Student: The target is an ABM domain-containing protein from a Solirubrobacterales bacterium: MAVGLRIKFEGGTQEQYDALHSHMGVDQNPPQGLIFHSAGPIEGGWGVIDFWQSREAFDRFVQSRLQPALQELGDRTMQTPPDVREFPVHNITKP

The starting binder is a nanobody, numbered sequentially: QVQLVESGGGSVQAGGSLRLSCAASGYTSSISSMAWFRQAPGKGDERVAVINTLFGITNYADSVKGRFTISQDNAKNTVYLQMNSLKPEDTALYYCASKSMTDPDDTYKNWGQGTQVTVSS

A model of the two together, with the target as the first chain:
């Protein structure tokens, strides 16, 4: 079942996000199972809204690519624990 | 439907160390964050350490930075608090809490019963 994820990085900045995103090479090598990724500023930090084909696909990306990138970048990327919320995807309408 | 059980508390002299454990059971795949809180006599609750269990990112209260370390063992569904250079003001009931990524808000919904830490001068 497809899932939506709302991720909030309190205190997160565009520079921190850009460092993480480019380090993982997501644009050149999109993760298997990613439907749509979006990111931008929100009140109090930085926001990400994702859609994945399954929760398992998201978990695999986190373990194999995101966690190593966070460790390698250290102080150059997000420093506070994010709030992560999941919802089941009932419908997707594409233009 | 997540249960949290703390262990590792006890009495120690100032300057000593203790390691607390928080074992999670039940529907643990929904956990996105775990935290250690403490309540000292006559004081309100203080969140001393937090870890996002998905991303591994941590944060600490200023009062414990450099002395306490939160960590996790995903295989055991357990979070630890390594407490070094303990001070008498660290005396408190320490308890863990968790957030679920499926909850509609960002509050801690699951709480342990706590483990007592006593630091004598």
């Amino acid at each position: 079942m497809a899932v939506g994820l709302r991720i909030k990085f309190e205190g997160g900045t565009q520079e921190q996000y850009d460092a993480l995103h480019s380090h993982m090479g997501v644009d050149q090598n999109p993760p298997q199972g990613l439907i749509f990724h979006s990111a931008g500023p929100i009140e109090g930090g930085w926001g990400v809204i994702d859609f994945w084909q399954s929760r398992e696909a998201f978990d695999r990306f986190v373990q194999s690519r995101l966690q190593p990138a966070l460790q390698e970048l250290g102080d150059r990327t997000m420093q506070t624990p994010p709030d992560v919320r999941e919802f089941p995807v009932h419908n997707i309408t594409k233009p | 439907q997540v249960q949290l059980v703390e262990s590792g508390g006890g009495s120690v002299q100032a300057g000593g160390s203790l390691r607390l454990s928080c074992a999670a059971s039940g529907y643990t795949s929904s956990i996105s964050s775990m935290a250690w809180f403490r309540q000292a006599p006559g004081k309100g609750d203080e969140r001393v350490a937090v870890i996002n269990t998905l991303f591994g990112i941590t944060n600490y209260a200023d009062s414990v930075k450099g002395r306490f370390t939160i960590s996790q063992d995903n295989a055991k569904n357990t979070v630890y608090l390594q407490m070094n250079s303990l001070k008498p003001e660290d005396t408190a009931l320490y308890y863990c809490a968790s957030k679920s990524m499926t909850d509609p808000d960002d509050t801690y919904k699951n709480w342990g019963q706590g483990t007592q830490v006593t630091v004598s001068s």

Tutor: All structures and binding changes here are computed predictions, not laboratory measurements.

Student: Would I regret ordering the binder with Asn52→Met, Leu54→Ser and Met101→Trp?

Tutor: Not really; predicted binding is about unchanged, though the binder docks differently. Its residue 52 moves from target Pro81 and Pro82 to Val62 and Gln67, while residue 54 trades a hydrogen bond with Gln67 for one with Pro82. Residue 101 leaves target Arg55, Val84 and Glu86 for Leu70 and the Thr80–Pro82 loop. The start remains the best design so far.

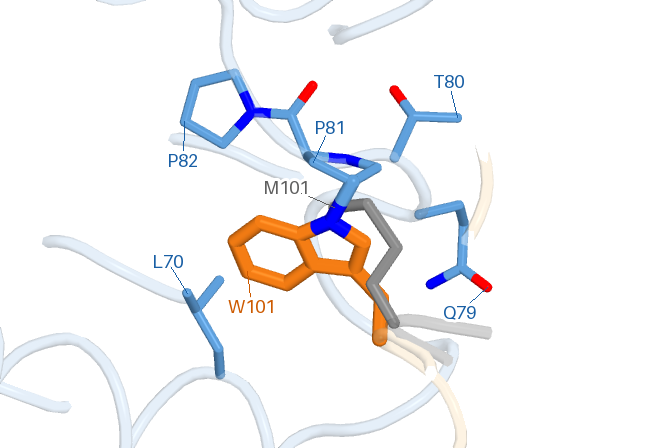
Met101→Trp near target Leu70 and Gln79–Pro82, with the old binder overlaid on the new pose, the old side chain gray, the new orange and target residues blue. Here and below, any dashes link polar atoms that lie close in one sampled model; the text goes by what most predictions agree on, which may be fewer bonds.

Student: I only have budget for improvements. Does Asn52→Asp with Phe55→Glu and Pro104→Asp qualify?

Tutor: It doesn't; predicted binding falls sharply, with no reliable pose. Binder Phe55 sits among hydrophobic target residues, including Phe9, Leu66 and Leu70. Burying a charge there is probably costly, though the other substitutions may contribute.

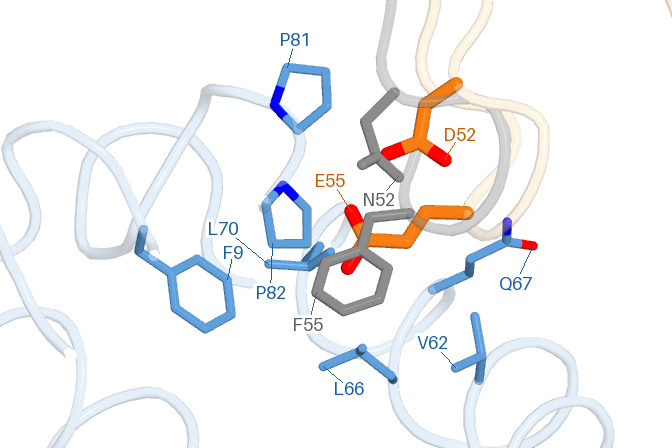
Phe55→Glu and Asn52→Asp beside target Phe9, Leu66, Leu70 and Pro82.

Student: Does Ser32→Leu render the binder less effective?

Tutor: Yes, it is predicted to be less effective. Binder Ser32, in CDR1, only grazes target Val84. Leucine might seem a good neighbour for valine, but its placement is uncertain, so contacts don't explain the loss.

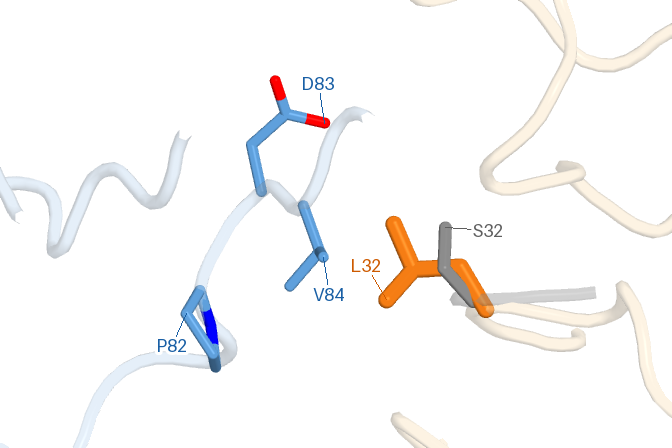
Ser32→Leu beside target Pro82, Asp83 and Val84.

Student: Were the binder to carry Thr102→Ser, how would it fare?

Tutor: Likely on par with the start, by prediction. Either residue at this CDR3 position just brushes target Glu86, suggesting that threonine's methyl group adds little. Threonine stays.

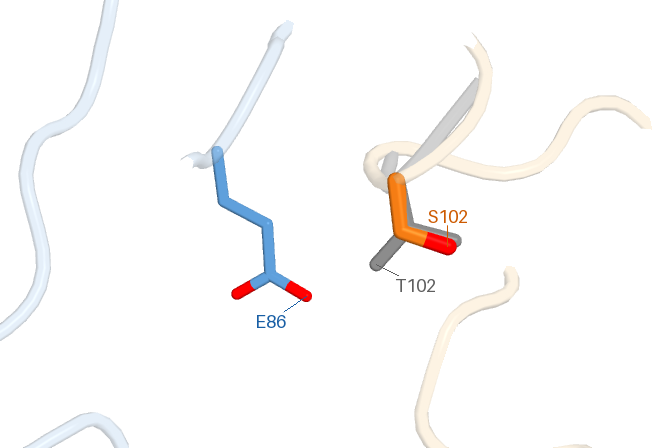
Thr102→Ser beside target Glu86.

Student: Is the Ser32→Tyr design worse at binding than the start?

Tutor: No, it is predicted to be better, and becomes the best design so far. Where serine hardly reaches target Val84, tyrosine rests against Val84 and Asp83 and hydrogen-bonds to the latter. Binder Lys99 also gains a salt bridge to that aspartate. A long ring with a polar tip may suit this partly charged strand as leucine cannot.

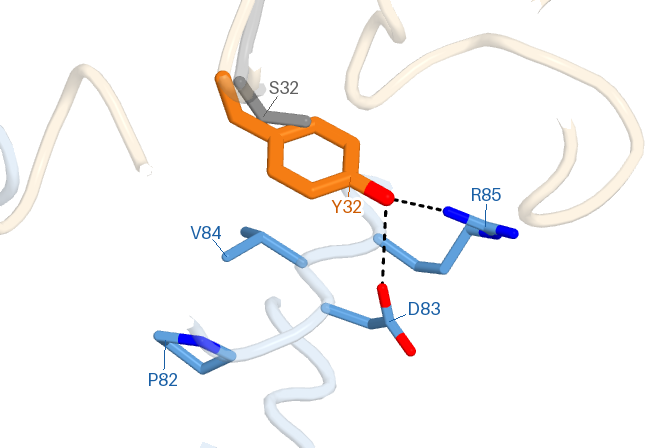
Ser32→Tyr beside target Pro82, Asp83, Val84 and Arg85.

Student: Does adding Asn59→Asp give the target a stronger partner?

Tutor: Yes, a stronger predicted partner, so Asp59 is carried forward with Tyr32. Both side chains lie against target Pro81, so contacts don't explain the gain. Their shapes are similar, which leaves the added charge as a possible cause.

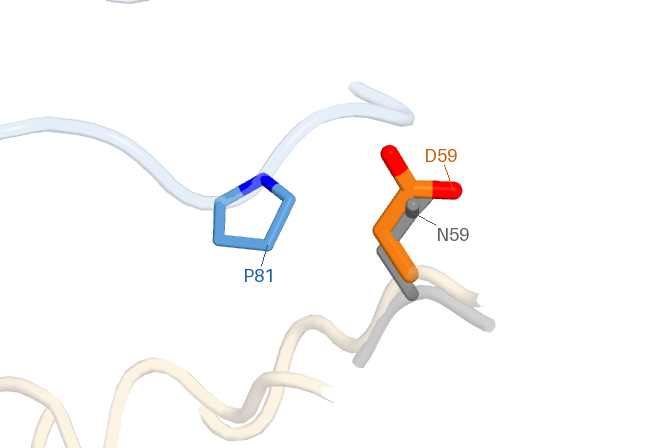
Asn59→Asp beside target Pro81.

Student: Is Phe55→Leu something I'd regret ordering?

Tutor: Probably; modelled binding gets far worse. Leucine at this CDR2 position keeps target Phe9, Leu66, Leu70 and Pro82 but loses Ile7 and Val62. With the rest of the loop unchanged, the smaller side chain seems to cover this hydrophobic patch too thinly.

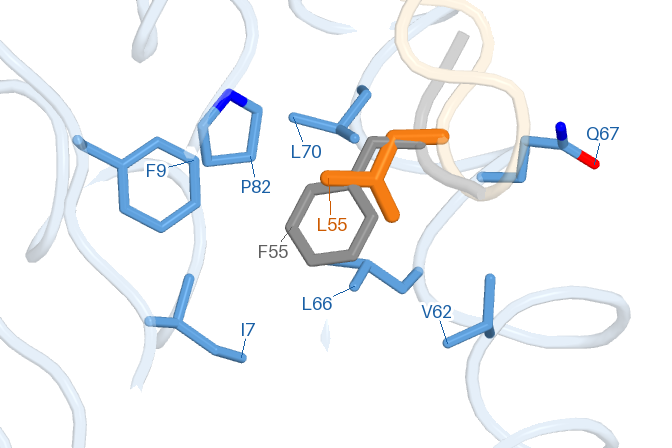
Phe55→Leu among target Ile7, Phe9, Val62, Leu66 and Leu70.

Student: Does Phe55→Leu with Asn52→Ser and Pro104→Gln qualify for my budget?

Tutor: It doesn't; predicted binding is level with the best design so far, which stays. Binder Ser52 touches target Pro81 but lacks asparagine's hydrogen bond to Pro82, while Gln104 preserves the backbone bond to target Arg85. Binder Leu54 shifts from target Val84 to Phe58 and Val62, perhaps covering surface that Leu55 leaves bare. The companion substitutions thus offset leucine's penalty, though neither is tested alone.

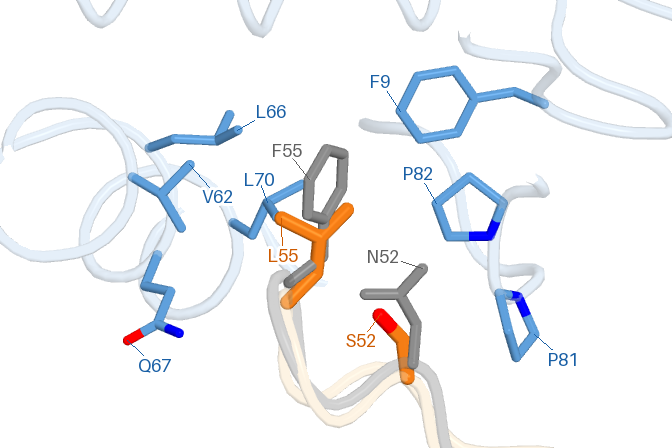
Phe55→Leu and Asn52→Ser near target Phe9, Val62, Pro81 and Pro82.

Student: Does Asn52→Phe make the binder less effective?

Tutor: Yes, far less effective in the prediction, with no dependable pose. Binder Asn52 nestles against target Pro81 and Pro82, hydrogen-bonding to the latter's backbone. The serine design also loses that bond yet holds level, so crowding by the ring is a likelier cause.

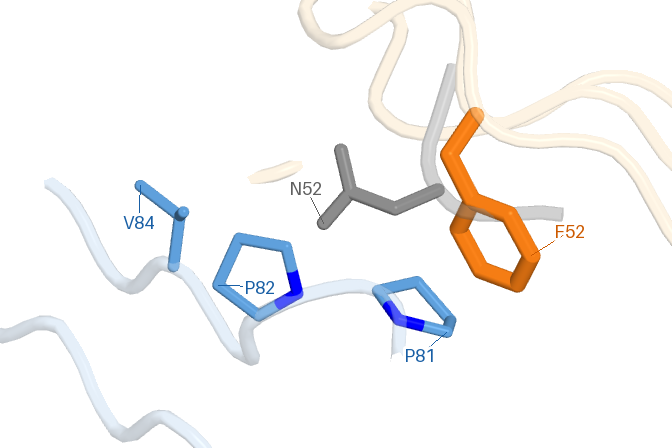
Asn52→Phe beside target Pro81, Pro82 and Val84.

Student: How would Met101→Trp alone fare against the best design so far?

Tutor: Its expected binding is far worse. Binder Met101 lies against target Arg55, Val84 and Glu86, pairing backbones with Glu86. Tryptophan touches Arg85 and Glu86 but loses that hydrogen bond, and binder Ser29 loses its bond to target Arg55. The rigid ring apparently fits this spot poorly; the earlier design that tolerates it docks differently.

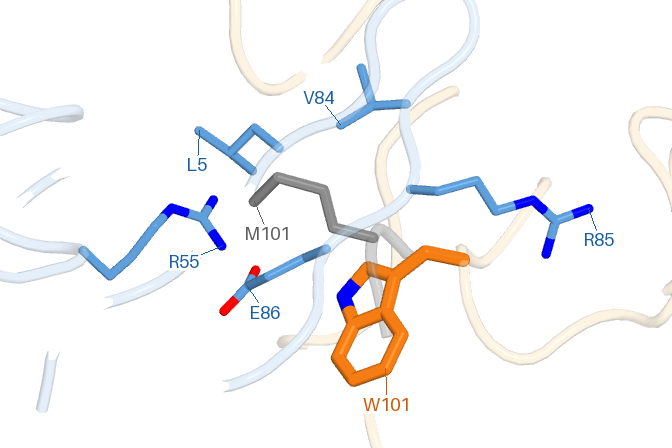
Met101→Trp near target Arg55, Val84, Arg85 and Glu86.

Student: Is the design with Val50→Trp, Thr53→Tyr and Asp103→Trp worse?

Tutor: Yes, it is predicted to bind far worse. Binder Val50 and Thr53 only skim target Pro81 and Gln67, respectively, and Asp103 makes a backbone hydrogen bond with target Arg85. Three added aromatics may not fit, but there is no trustworthy pose to show it.

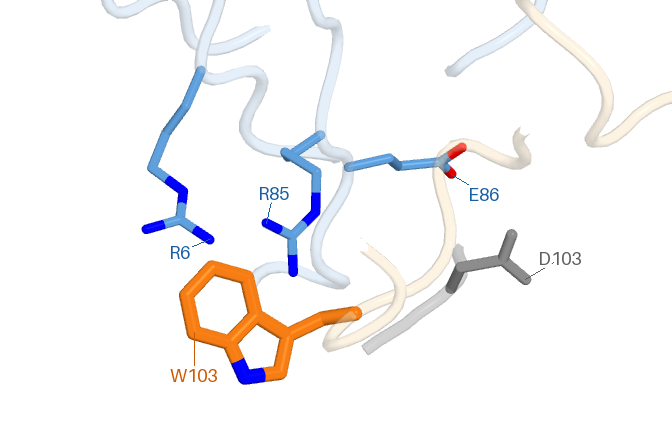
Asp103→Trp near target Arg6, Arg85 and Glu86, with the variant overlaid on the earlier pose.

Student: Do Ser29→Tyr, Asn52→Ile and Thr58→Trp give the target a stronger partner?

Tutor: No, a much weaker predicted one, whose docking is unresolved. Beforehand, binder Ser29 and Asn52 hydrogen-bond with target Arg55 and Pro82, while Thr58 is peripheral. Branched isoleucine might crowd the target's prolines, but any of the three could be responsible.

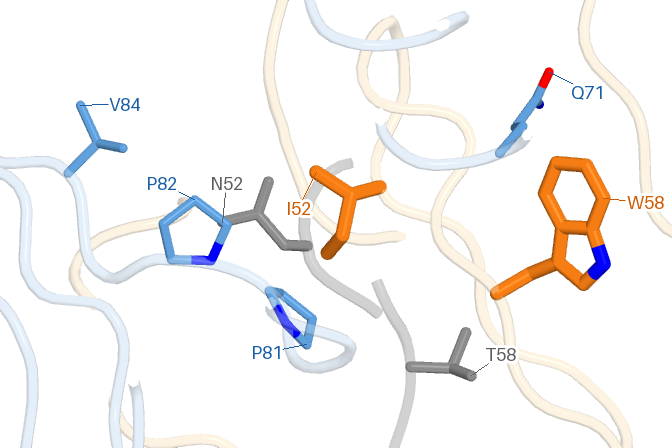
Asn52→Ile and Thr58→Trp with target Gln71, Pro81, Pro82 and Val84.

Student: Would I regret ordering Thr58→Val?

Tutor: Not really; computed binding is about the same, and threonine stays. These similarly shaped residues both scarcely meet target Gln79 and Pro81, so the hydroxyl appears dispensable.

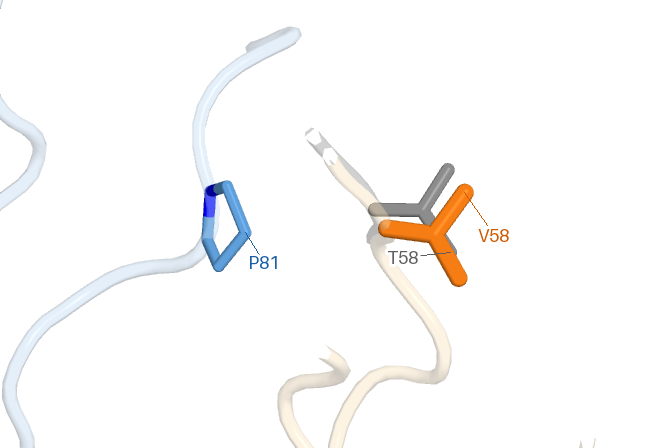
Thr58→Val beside target Pro81.

Student: Does Tyr32→Arg with Met101→Ser and Pro104→Phe earn a place in my budget?

Tutor: It doesn't; predicted binding drops steeply, and no clear pose emerges. The original binder residues all engage the target's Asp83–Glu86 strand. Removing both the tyrosine ring and methionine's long side chain plausibly strips away much of that packing.

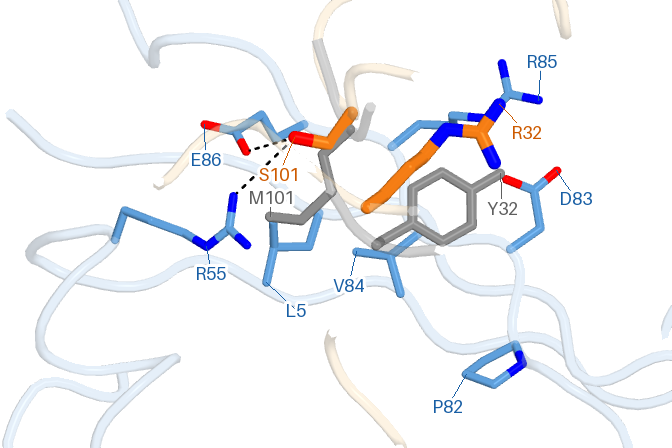
Met101→Ser and Tyr32→Arg near target Arg55 and Asp83–Glu86.

Student: Do Thr58→Met, Met101→His and Asp105→Trp render the binder less effective?

Tutor: Yes, much less, by prediction. Binder Thr58 and Asp105 make only glancing contact, so losing Met101's fit against target Arg55, Val84 and Glu86 is a natural suspect. With three substitutions and uncertain docking, that remains a guess.

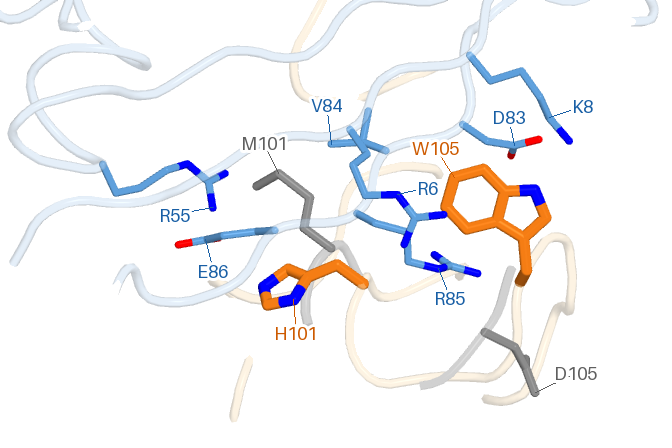
Met101→His and Asp105→Trp near target Arg6, Lys8, Arg55 and Asp83–Glu86.

Student: Were the binder to carry Ser30→Met, how would it fare?

Tutor: Predicted binding is far below the best design so far. Binder Ser30 sits at the fringe of target Arg55 and Glu86. A longer, greasy side chain may not suit that charged edge, though no convincing pose supports an explanation.

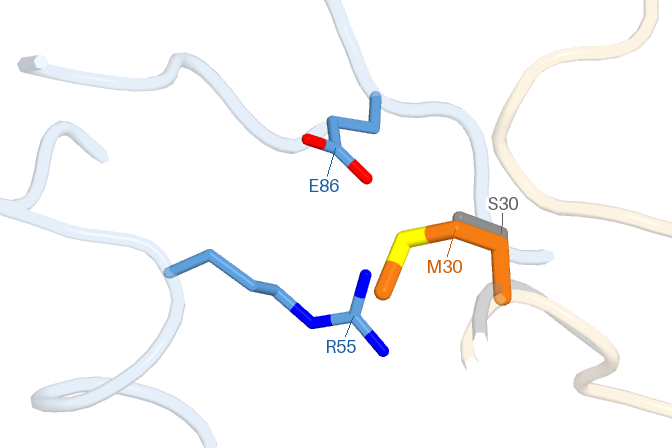
Ser30→Met near target Arg55 and Glu86, with the variant overlaid on the earlier pose.

Student: Is the design with Asn52→Ser, Phe55→Leu and Thr58→Leu worse than the best design so far?

Tutor: No, it is predicted to bind better, and all three are kept. Binder Ser52 again gives up the bond to target Pro82, Leu55 loses target Ile7 and Val62, and Leu54 moves from target Val84 to Phe58 and Val62. Binder Val50 now also settles against target Pro81. Leu58, like threonine, only brushes target Gln79 and Pro81, so any benefit may be indirect. The earlier Ser52–Leu55 design differs at both 58 and 104, so Leu58 cannot take sole credit.

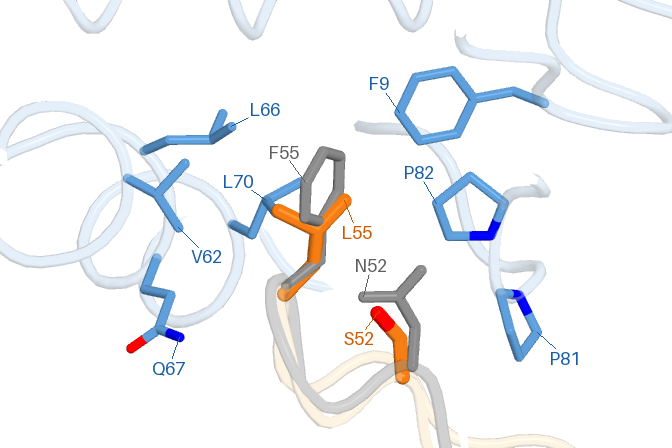
Phe55→Leu and Asn52→Ser with target Phe9, Leu66, Leu70 and Pro81.

Student: Which design is best overall?

Tutor: The one carrying Ser32→Tyr, Asn52→Ser, Phe55→Leu, Thr58→Leu and Asn59→Asp. Its predicted binding is far better than the start's, with moderate confidence in the interface: QVQLVESGGGSVQAGGSLRLSCAASGYTSSIYSMAWFRQAPGKGDERVAVISTLLGILDYADSVKGRFTISQDNAKNTVYLQMNSLKPEDTALYYCASKSMTDPDDTYKNWGQGTQVTVSS

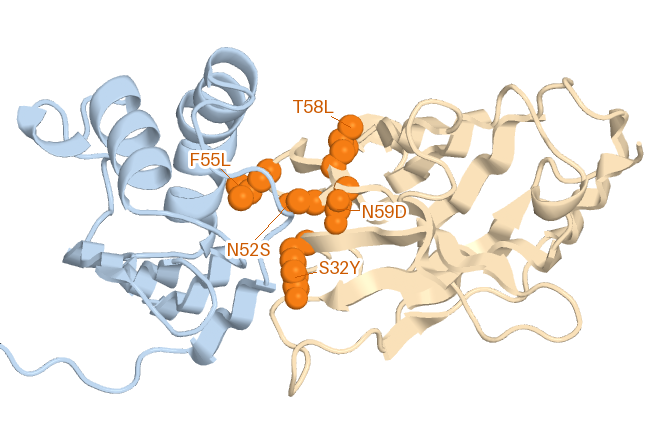
The final complex, with the target pale blue, the binder pale orange and side chains that differ from the start as orange spheres.

Student: What does this target want from a binder?

Tutor: The predictions favor hydrophobic binder residues at 54, 55 and 57, covering target Phe9, Phe58, Val62, Leu66 and Leu70. Around target Pro81, they favor a compact residue at binder position 52 and aspartate at 59. Along the target's Asp83–Glu86 strand, they favor binder Tyr32 for packing, Lys99 for a salt bridge, flexible Met101, and backbone hydrogen bonds from 101 and 104.

In this pose they disfavor bulky rings at binder positions 52 and 101, methionine at 30, leucine at 32 and probably charge at 55. Leucine at 55 is disfavored alone but accommodated in both designs with Ser52, so neighbouring substitutions are best judged together.